The starting design is a nanobody that sits against the Trm112p-like protein of Candidatus Nitrosarchaeum limnium, using CDR3, CDR2 and part of its framework.

Target: MNRSMIDILACPIDKNHPLELYEIKEKDNVVSEGALFCPKCSRFYPIIEEIPIMLPDELRNKEQEMEFLTNNKQKLPDKIITMANPWHL

Starting nanobody: QVKLEESGGGLVQAGGSLRLSCAASGRTDDDFFYGWFRQTPGKERELVAAILASGGATHYADSVKGRFTISRDNAKSTVYLQMNSLKPEDTAVYYCAAYNFFDPELYWGPGTQVTVSS

Computed backbone of the complex, before any changes:
Amino acid sequence: MNRSMIDILACPIDKNHPLELYEIKEKDNVVSEGALFCPKCSRFYPIIEEIPIMLPDELRNKEQEMEFLTNNKQKLPDKIITMANPWHL
Amino acid sequence: QVKLEESGGGLVQAGGSLRLSCAASGRTDDDFFYGWFRQTPGKERELVAAILASGGATHYADSVKGRFTISRDNAKSTVYLQMNSLKPEDTAVYYCAAYNFFDPELYWGPGTQVTVSS
Repeated sequence: MNRSMIDILACPIDKNHPLELYEIKEKDNVVSEGALFCPKCSRFYPIIEEIPIMLPDELRNKEQEMEFLTNNKQKLPDKIITMANPWHL
Repeated sequence: QVKLEESGGGLVQAGGSLRLSCAASGRTDDDFFYGWFRQTPGKERELVAAILASGGATHYADSVKGRFTISRDNAKSTVYLQMNSLKPEDTAVYYCAAYNFFDPELYWGPGTQVTVSS
């Protein structure tokens, strides 16, 4: 994900803007892994392989996203890891 | 508004290949995400593959990684899904989707049936 996308990204559920960006990995000056957080509804959205997976809950892959949270629990804040919607550790 | 139209579905034997096409028209220059989803009876739609309109980054579901390839022809506003080494478990209705990150809305095509016989 190009960092300038944060200037346009809005929550797919409530259209809240801006979202919070938490970077985990960078590749070629773009965010390759990270999380977006909506402070209005407390949803997170993973950035995986440079793509922000900004989908409604019924289209999200819970198994993949729970693994994402497990692998990154030391790198993301508790409001994402243990408290966020639609699921957390 | 974005209009999406899939083609290339059909019946194929296990181990075979198909290529799906998705033609996008309308305000597609505002789209930042194209994807292929699939749905089997009694289940929710699942993301199969995704591509960013800018930069061309791709992502795949684990179940199709190494077998399917998503690509995009920017000049024709067309997204492709190359499906190789098809399995009976890949049998589903395949939907093209476009997601506008700036004005969050998910657009769908009507779907195309893929049937993989053993």

Numbering is sequential along each chain, with no antibody scheme. The binder's CDR3 lays Tyr99 and Phe101 on a hydrophobic surface formed by target Met5, Leu9, Pro12, Pro52 and Met54. CDR2 meets the target loop of Glu49, Glu50 and Ile51, while framework Phe37 and Trp108 cover target Leu55 and Leu59 between them. All structures and outcomes here are computed, and none has been checked by experiment. Each round modifies the parent sequence, meaning the best design up to that point.

Round 1 tries T58Q in CDR2, where the threonine only grazes target Glu49 and Ile51. It ranks about the same, and the parent sequence stays. Glutamine grazes the same pair, so its extra reach seems to add nothing.

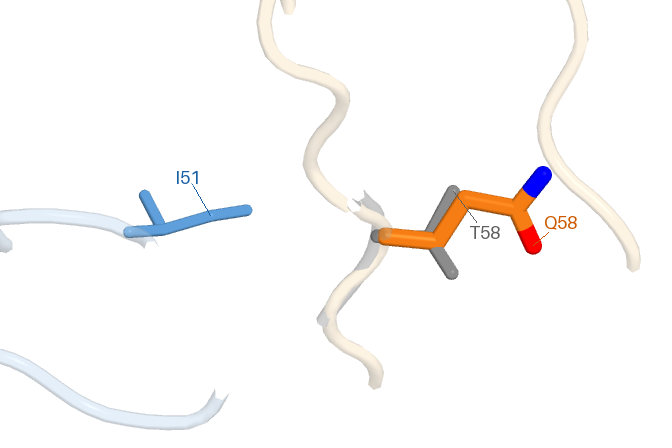
T58Q beside target Ile51, with the old side chain gray, the new one orange and target residues blue. Each close-up shows one of several predicted models, with close polar atoms joined by dashes; a bond that most other predictions lack is treated as absent in the text.

Round 2 is L52F/D103L. Binder Leu52 in CDR2 rests on target Ile51, and Asp103 in CDR3 forms a salt bridge with target Lys15. The pair ranks far worse and yields no reliable complex. A bulky ring, a lost charge or both could be responsible.

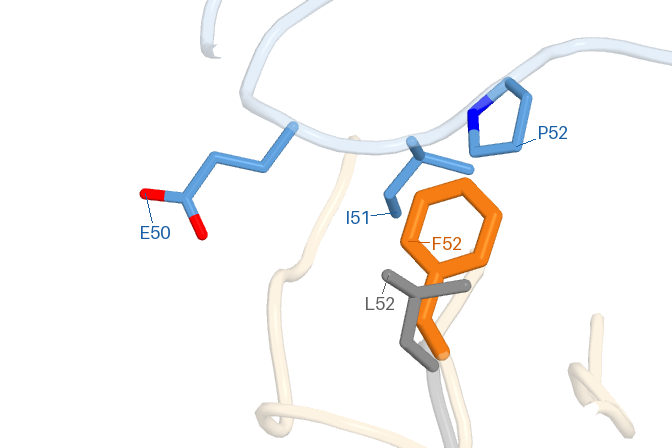
L52F laid onto the parent's pose, near target Glu50, Ile51 and Pro52.

In round 3, L52Y/F101S changes the same leucine along with Phe101, whose ring lies against target Met5, Leu9, Pro52 and Met54. This ranks far worse, with the binder's placement uncertain. Serine is a poor chemical match for that nonpolar patch, though the tyrosine may contribute too.

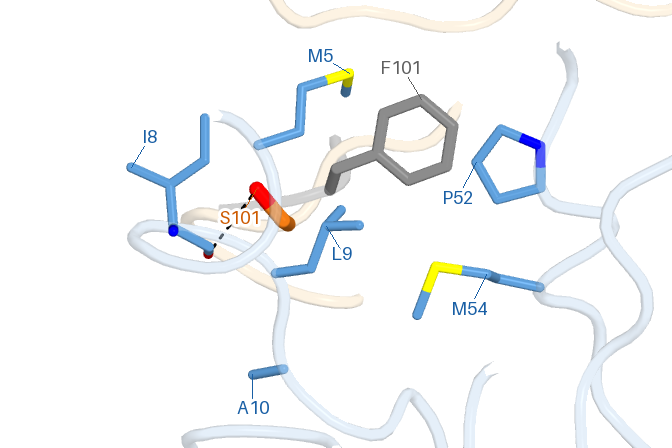
F101S among target Met5, Ile8, Leu9, Pro52 and Met54.

Round 4, T58L/F101Y, alters the lightly engaged Thr58 and adds a hydroxyl to the ring on that patch. The variant ranks far worse and cannot be placed with confidence. Burying a hydroxyl without a partner is a plausible cost, but neither substitution is tested alone.

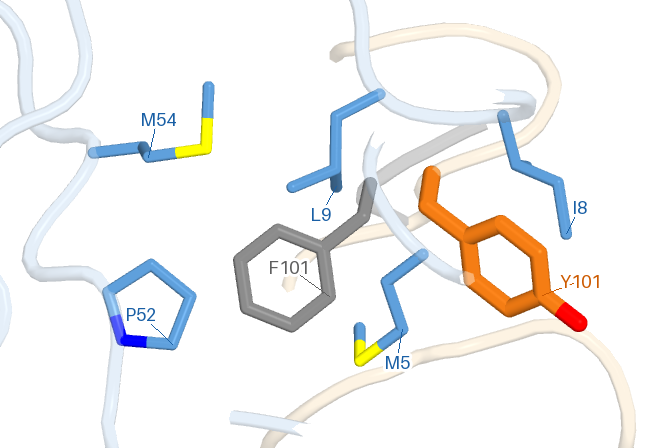
F101Y with target Met5, Ile8, Leu9, Pro52 and Met54.

Round 5 brings L52D/H59Q, replacing the leucine on target Ile51 and a CDR2 histidine that hydrogen-bonds to target Glu49. It ranks far worse, leaving no trustworthy pose. An aspartate beside an isoleucine and two glutamates is probably unwelcome, and the histidine's bond may be missed as well.

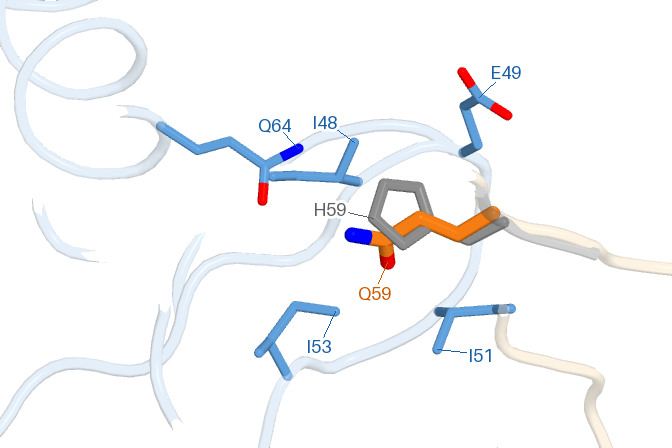
H59Q near target Ile48, Glu49, Ile51, Ile53 and Gln64.

Round 6 makes F33W in CDR1, where phenylalanine just brushes target Pro52. The design ranks better and becomes the parent sequence. Tryptophan packs against target Ile51 and Leu55, suggesting that the larger indole reaches hydrophobic surface the smaller ring leaves uncovered.

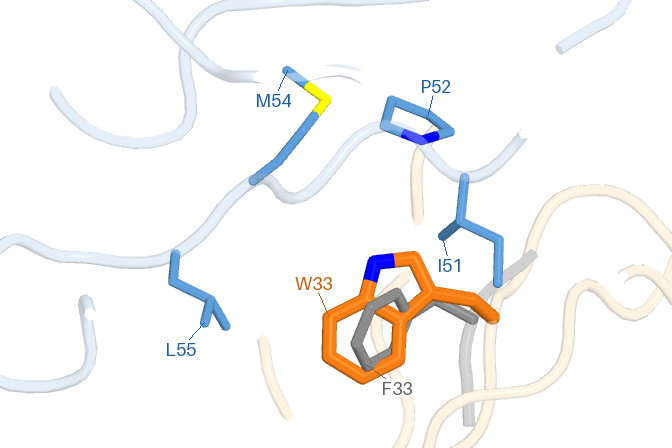
F33W with target Ile51, Pro52, Met54 and Leu55.

Y99P, in round 7, replaces the CDR3 tyrosine lying on target Pro12 and Met54. The ranking is far worse. Proline finds no lasting contact, binder Phe101 comes off target Pro52 and Met54, and binder Asp31 leaves target Ile8. Removing the ring and constraining the backbone probably disturbs the whole loop.

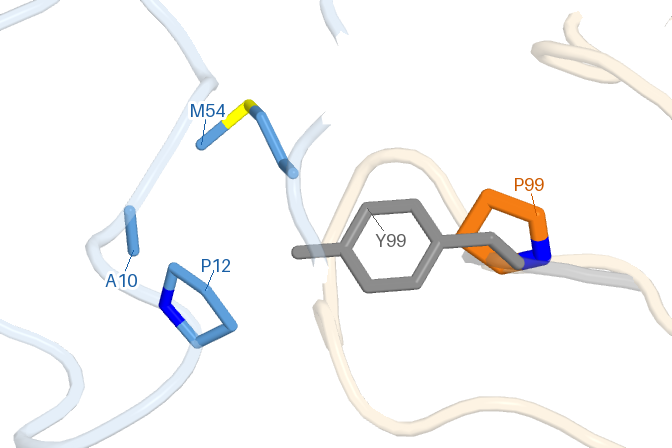
Y99P beside target Ala10, Pro12 and Met54.

Round 8 tests W33M/P104I, exchanging the tryptophan on target Ile51 and Leu55 and the CDR3 proline on target Ala10. It ranks about level and is not kept. Binder Met33 makes only glancing contact, while Ile104 spreads over target Ala10, Pro12 and Lys15. Binder His59 gains target Ile51, and Asp103 loses its salt bridge. Gains and losses may simply cancel.

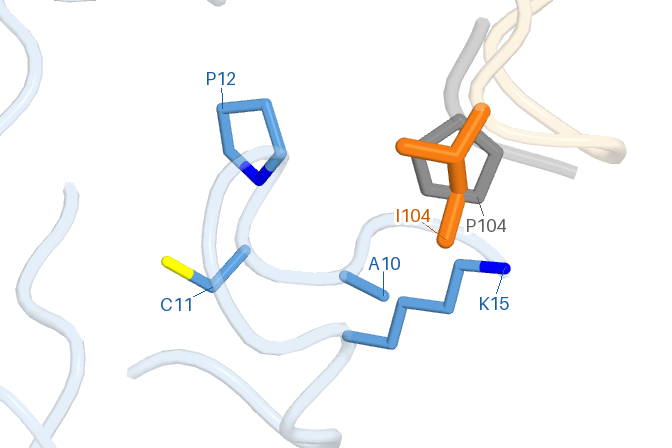
P104I with target Ala10, Cys11, Pro12 and Lys15.

Round 9, F101L/P104A, takes the ring from the hydrophobic patch and the proline from target Ala10. This one ranks worse. Binder Leu101 reaches target Met5 and Ile8 but not Leu9, Pro52 or Met54, and Ala104 makes a backbone hydrogen bond with target Lys15. Binder Phe32 takes over part of the patch, while Asp31 and Phe102 lose target Ile8 and the Asp103 salt bridge breaks. Leucine may be too small here, although the alanine could share the blame.

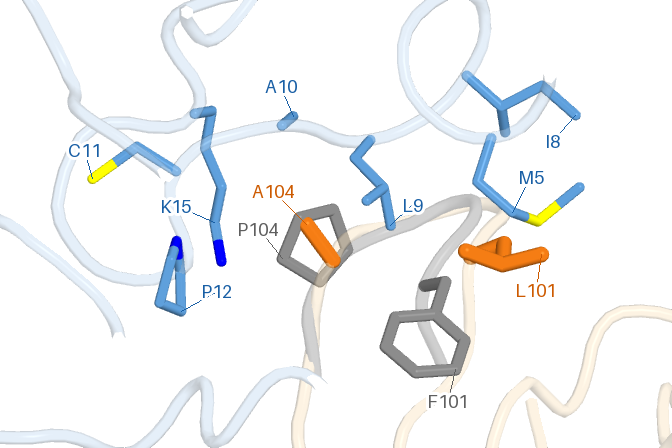
F101L/P104A near target Met5, Ile8, Leu9, Ala10 and Lys15.

Round 10 applies F101S alone to that same ring. It ranks far worse. Serine merely skims target Ile8, binder Tyr99 loses target Pro12, and binder Asp31 and Phe102 again lose target Ile8. Binder Phe32 picks up target Met5, Leu9 and Pro52 without making up the difference. This isolates the importance of Phe101, which likely both covers the patch and positions its neighbors.

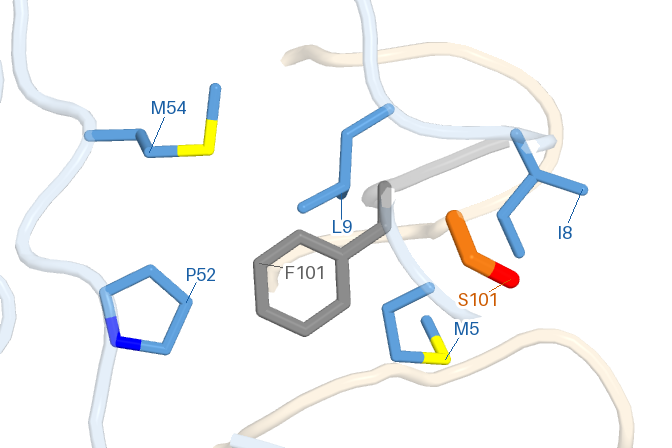
F101S alongside target Met5, Ile8, Leu9, Pro52 and Met54.

In round 11, A57Y replaces a CDR2 alanine sitting against target Glu50. The result ranks far worse, and no dependable complex emerges. A spot that fits a methyl group may have no room for a tyrosine.

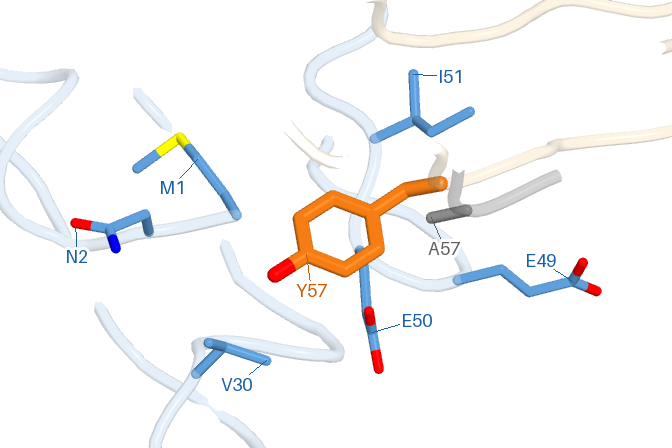
A57Y near target Met1, Val30, Glu49, Glu50 and Ile51.

Round 12 is Y99H, at the tyrosine on target Pro12 and Met54. Histidine ranks worse. It only grazes target Leu9 and Met54, binder Phe101 cedes target Leu9 and Pro52 to binder Phe32, and the Asp31 contact goes. A smaller, more polar ring seems less suited to this surface.

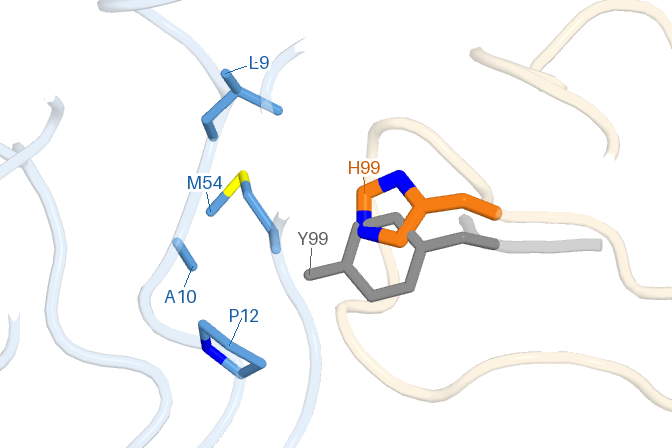
Y99H with target Leu9, Ala10, Pro12 and Met54.

Round 13 tries L52I/F102Y. In this parent sequence, binder Leu52 lightly touches target Glu50 and Ile51, and Phe102 in CDR3 leans on target Ile8. Together the substitutions rank worse. The isoleucine now meets target Met5 and the tyrosine keeps Ile8, so the contacts do not explain the drop.

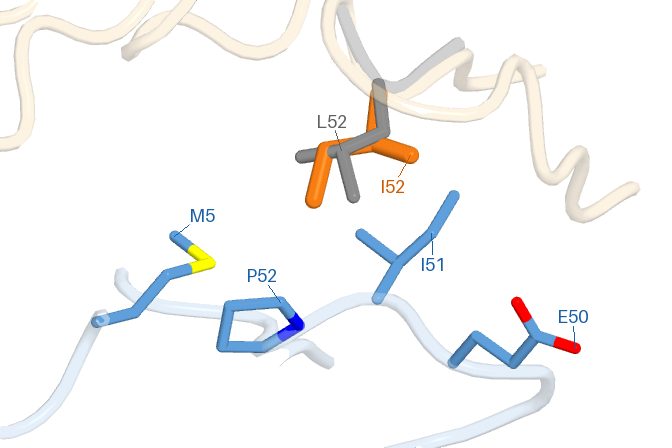
L52I among target Met5, Glu50, Ile51 and Pro52.

G55S, in round 14, changes a CDR2 glycine that has no consistent contact with the target. It ranks better and is carried forward. Serine just reaches target Glu50, which hardly accounts for the gain; it might also steady the loop.

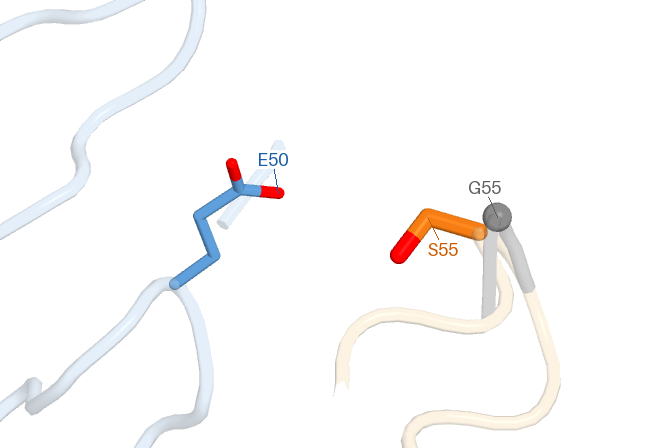
G55S beside target Glu50.

Round 15 makes T58F/H59K, at the threonine skimming target Glu49 and Ile51 and the histidine bonded to Glu49. The combination ranks far worse, with no credible placement. Lysine might be expected to suit a glutamate, so its geometry or the neighboring ring's bulk may be the obstacle.

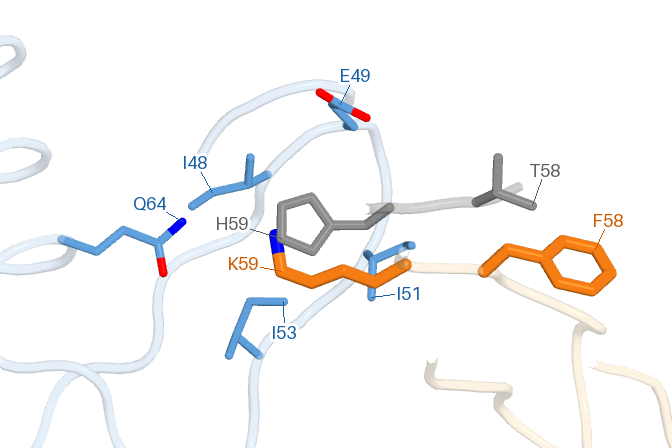
T58F/H59K near target Ile48, Glu49, Ile51, Ile53 and Gln64.

Round 16, S55R/N100S, changes the serine near target Glu50 and a CDR3 asparagine with no regular partner on the target. It ranks better, and both substitutions join the parent sequence. Binder Arg55 lies on target Val30 and forms a salt bridge with Glu50, while Ser100 stays unengaged. Binder Trp33 gains a hydrogen bond to the backbone of target Pro52, and the Asp103 salt bridge is lost. Arginine's long stem and charged tip offer the likelier explanation, though N100S could help through loop shape.

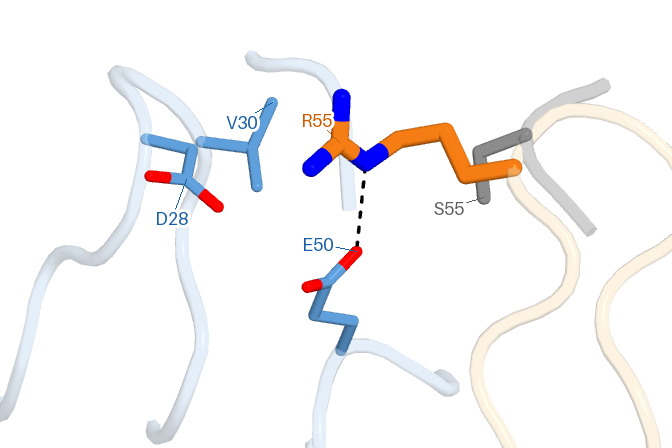
S55R with target Asp28, Val30 and Glu50.

Round 17 tests L106M, at a CDR3 leucine in light contact with target Leu55, Pro56 and Leu59. Methionine ranks far worse. It brushes only target Leu55, a small contact change for so large a drop. The branched leucine may help support the loop.

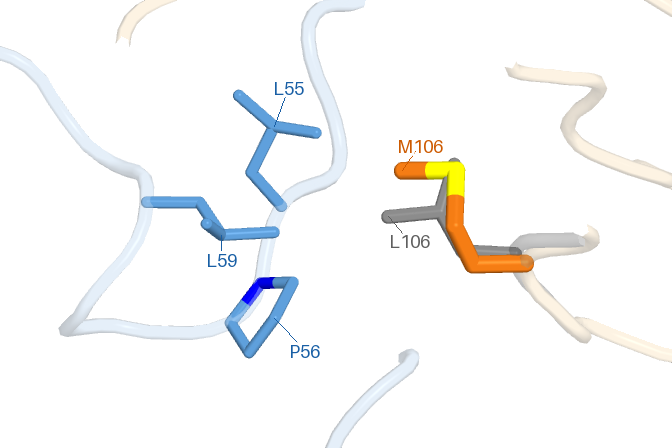
L106M near target Leu55, Pro56 and Leu59.

Round 18 is R55Y/Y99F, changing the arginine on target Val30 and Glu50 and the tyrosine on target Pro12 and Met54. It ranks worse. Binder Tyr55 packs on the same pair as arginine and hydrogen-bonds to target Glu50 and the Met1 backbone. Binder Phe99 keeps both partners, and Pro104 adds target Cys11. The lost salt bridge or the missing hydroxyl at position 99 may outweigh these additions.

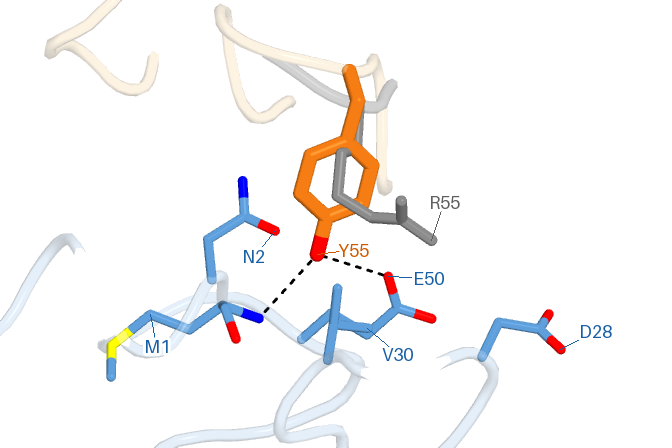
R55Y with target Met1, Asn2, Asp28, Val30 and Glu50.

The best design is the one from round 16, carrying F33W/G55R/N100S relative to the start. It ranks far better than the starting nanobody, and its interface is predicted with confidence.

Final nanobody: QVKLEESGGGLVQAGGSLRLSCAASGRTDDDFWYGWFRQTPGKERELVAAILASRGATHYADSVKGRFTISRDNAKSTVYLQMNSLKPEDTAVYYCAAYSFFDPELYWGPGTQVTVSS

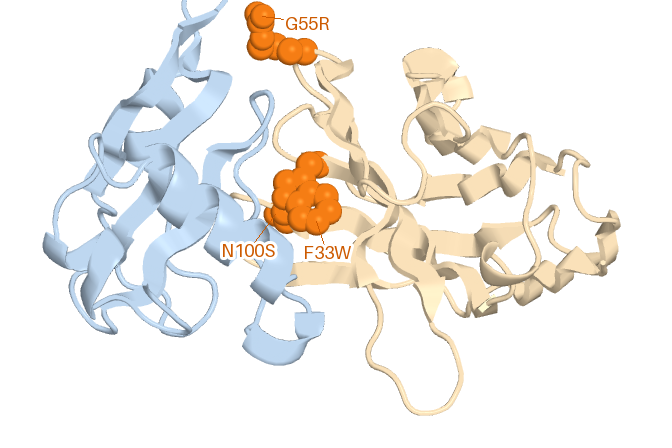
The final complex, with the target pale blue, the binder pale orange and the F33W/G55R/N100S side chains as orange spheres.

Against this target, the predictions favor an aromatic core in the binder: Phe101 on target Met5, Leu9, Pro52 and Met54, Tyr99 on target Pro12 and Met54, and Trp33 on target Ile51 and Leu55. Framework Phe37 and Trp108 extend that surface but are never varied. At the acidic loop, the favored design pairs binder Arg55 with target Glu50 and Val30, and binder His59 with target Glu49. The salt bridge to target Lys15 appears dispensable.

The predictions also favor keeping binder Ala57 small and Leu106 unchanged. They argue against serine at binder position 101 and proline or histidine at 99. Replacing binder Leu52 or His59, or putting leucine or tyrosine at 101, also looks risky, though that evidence comes only from paired substitutions.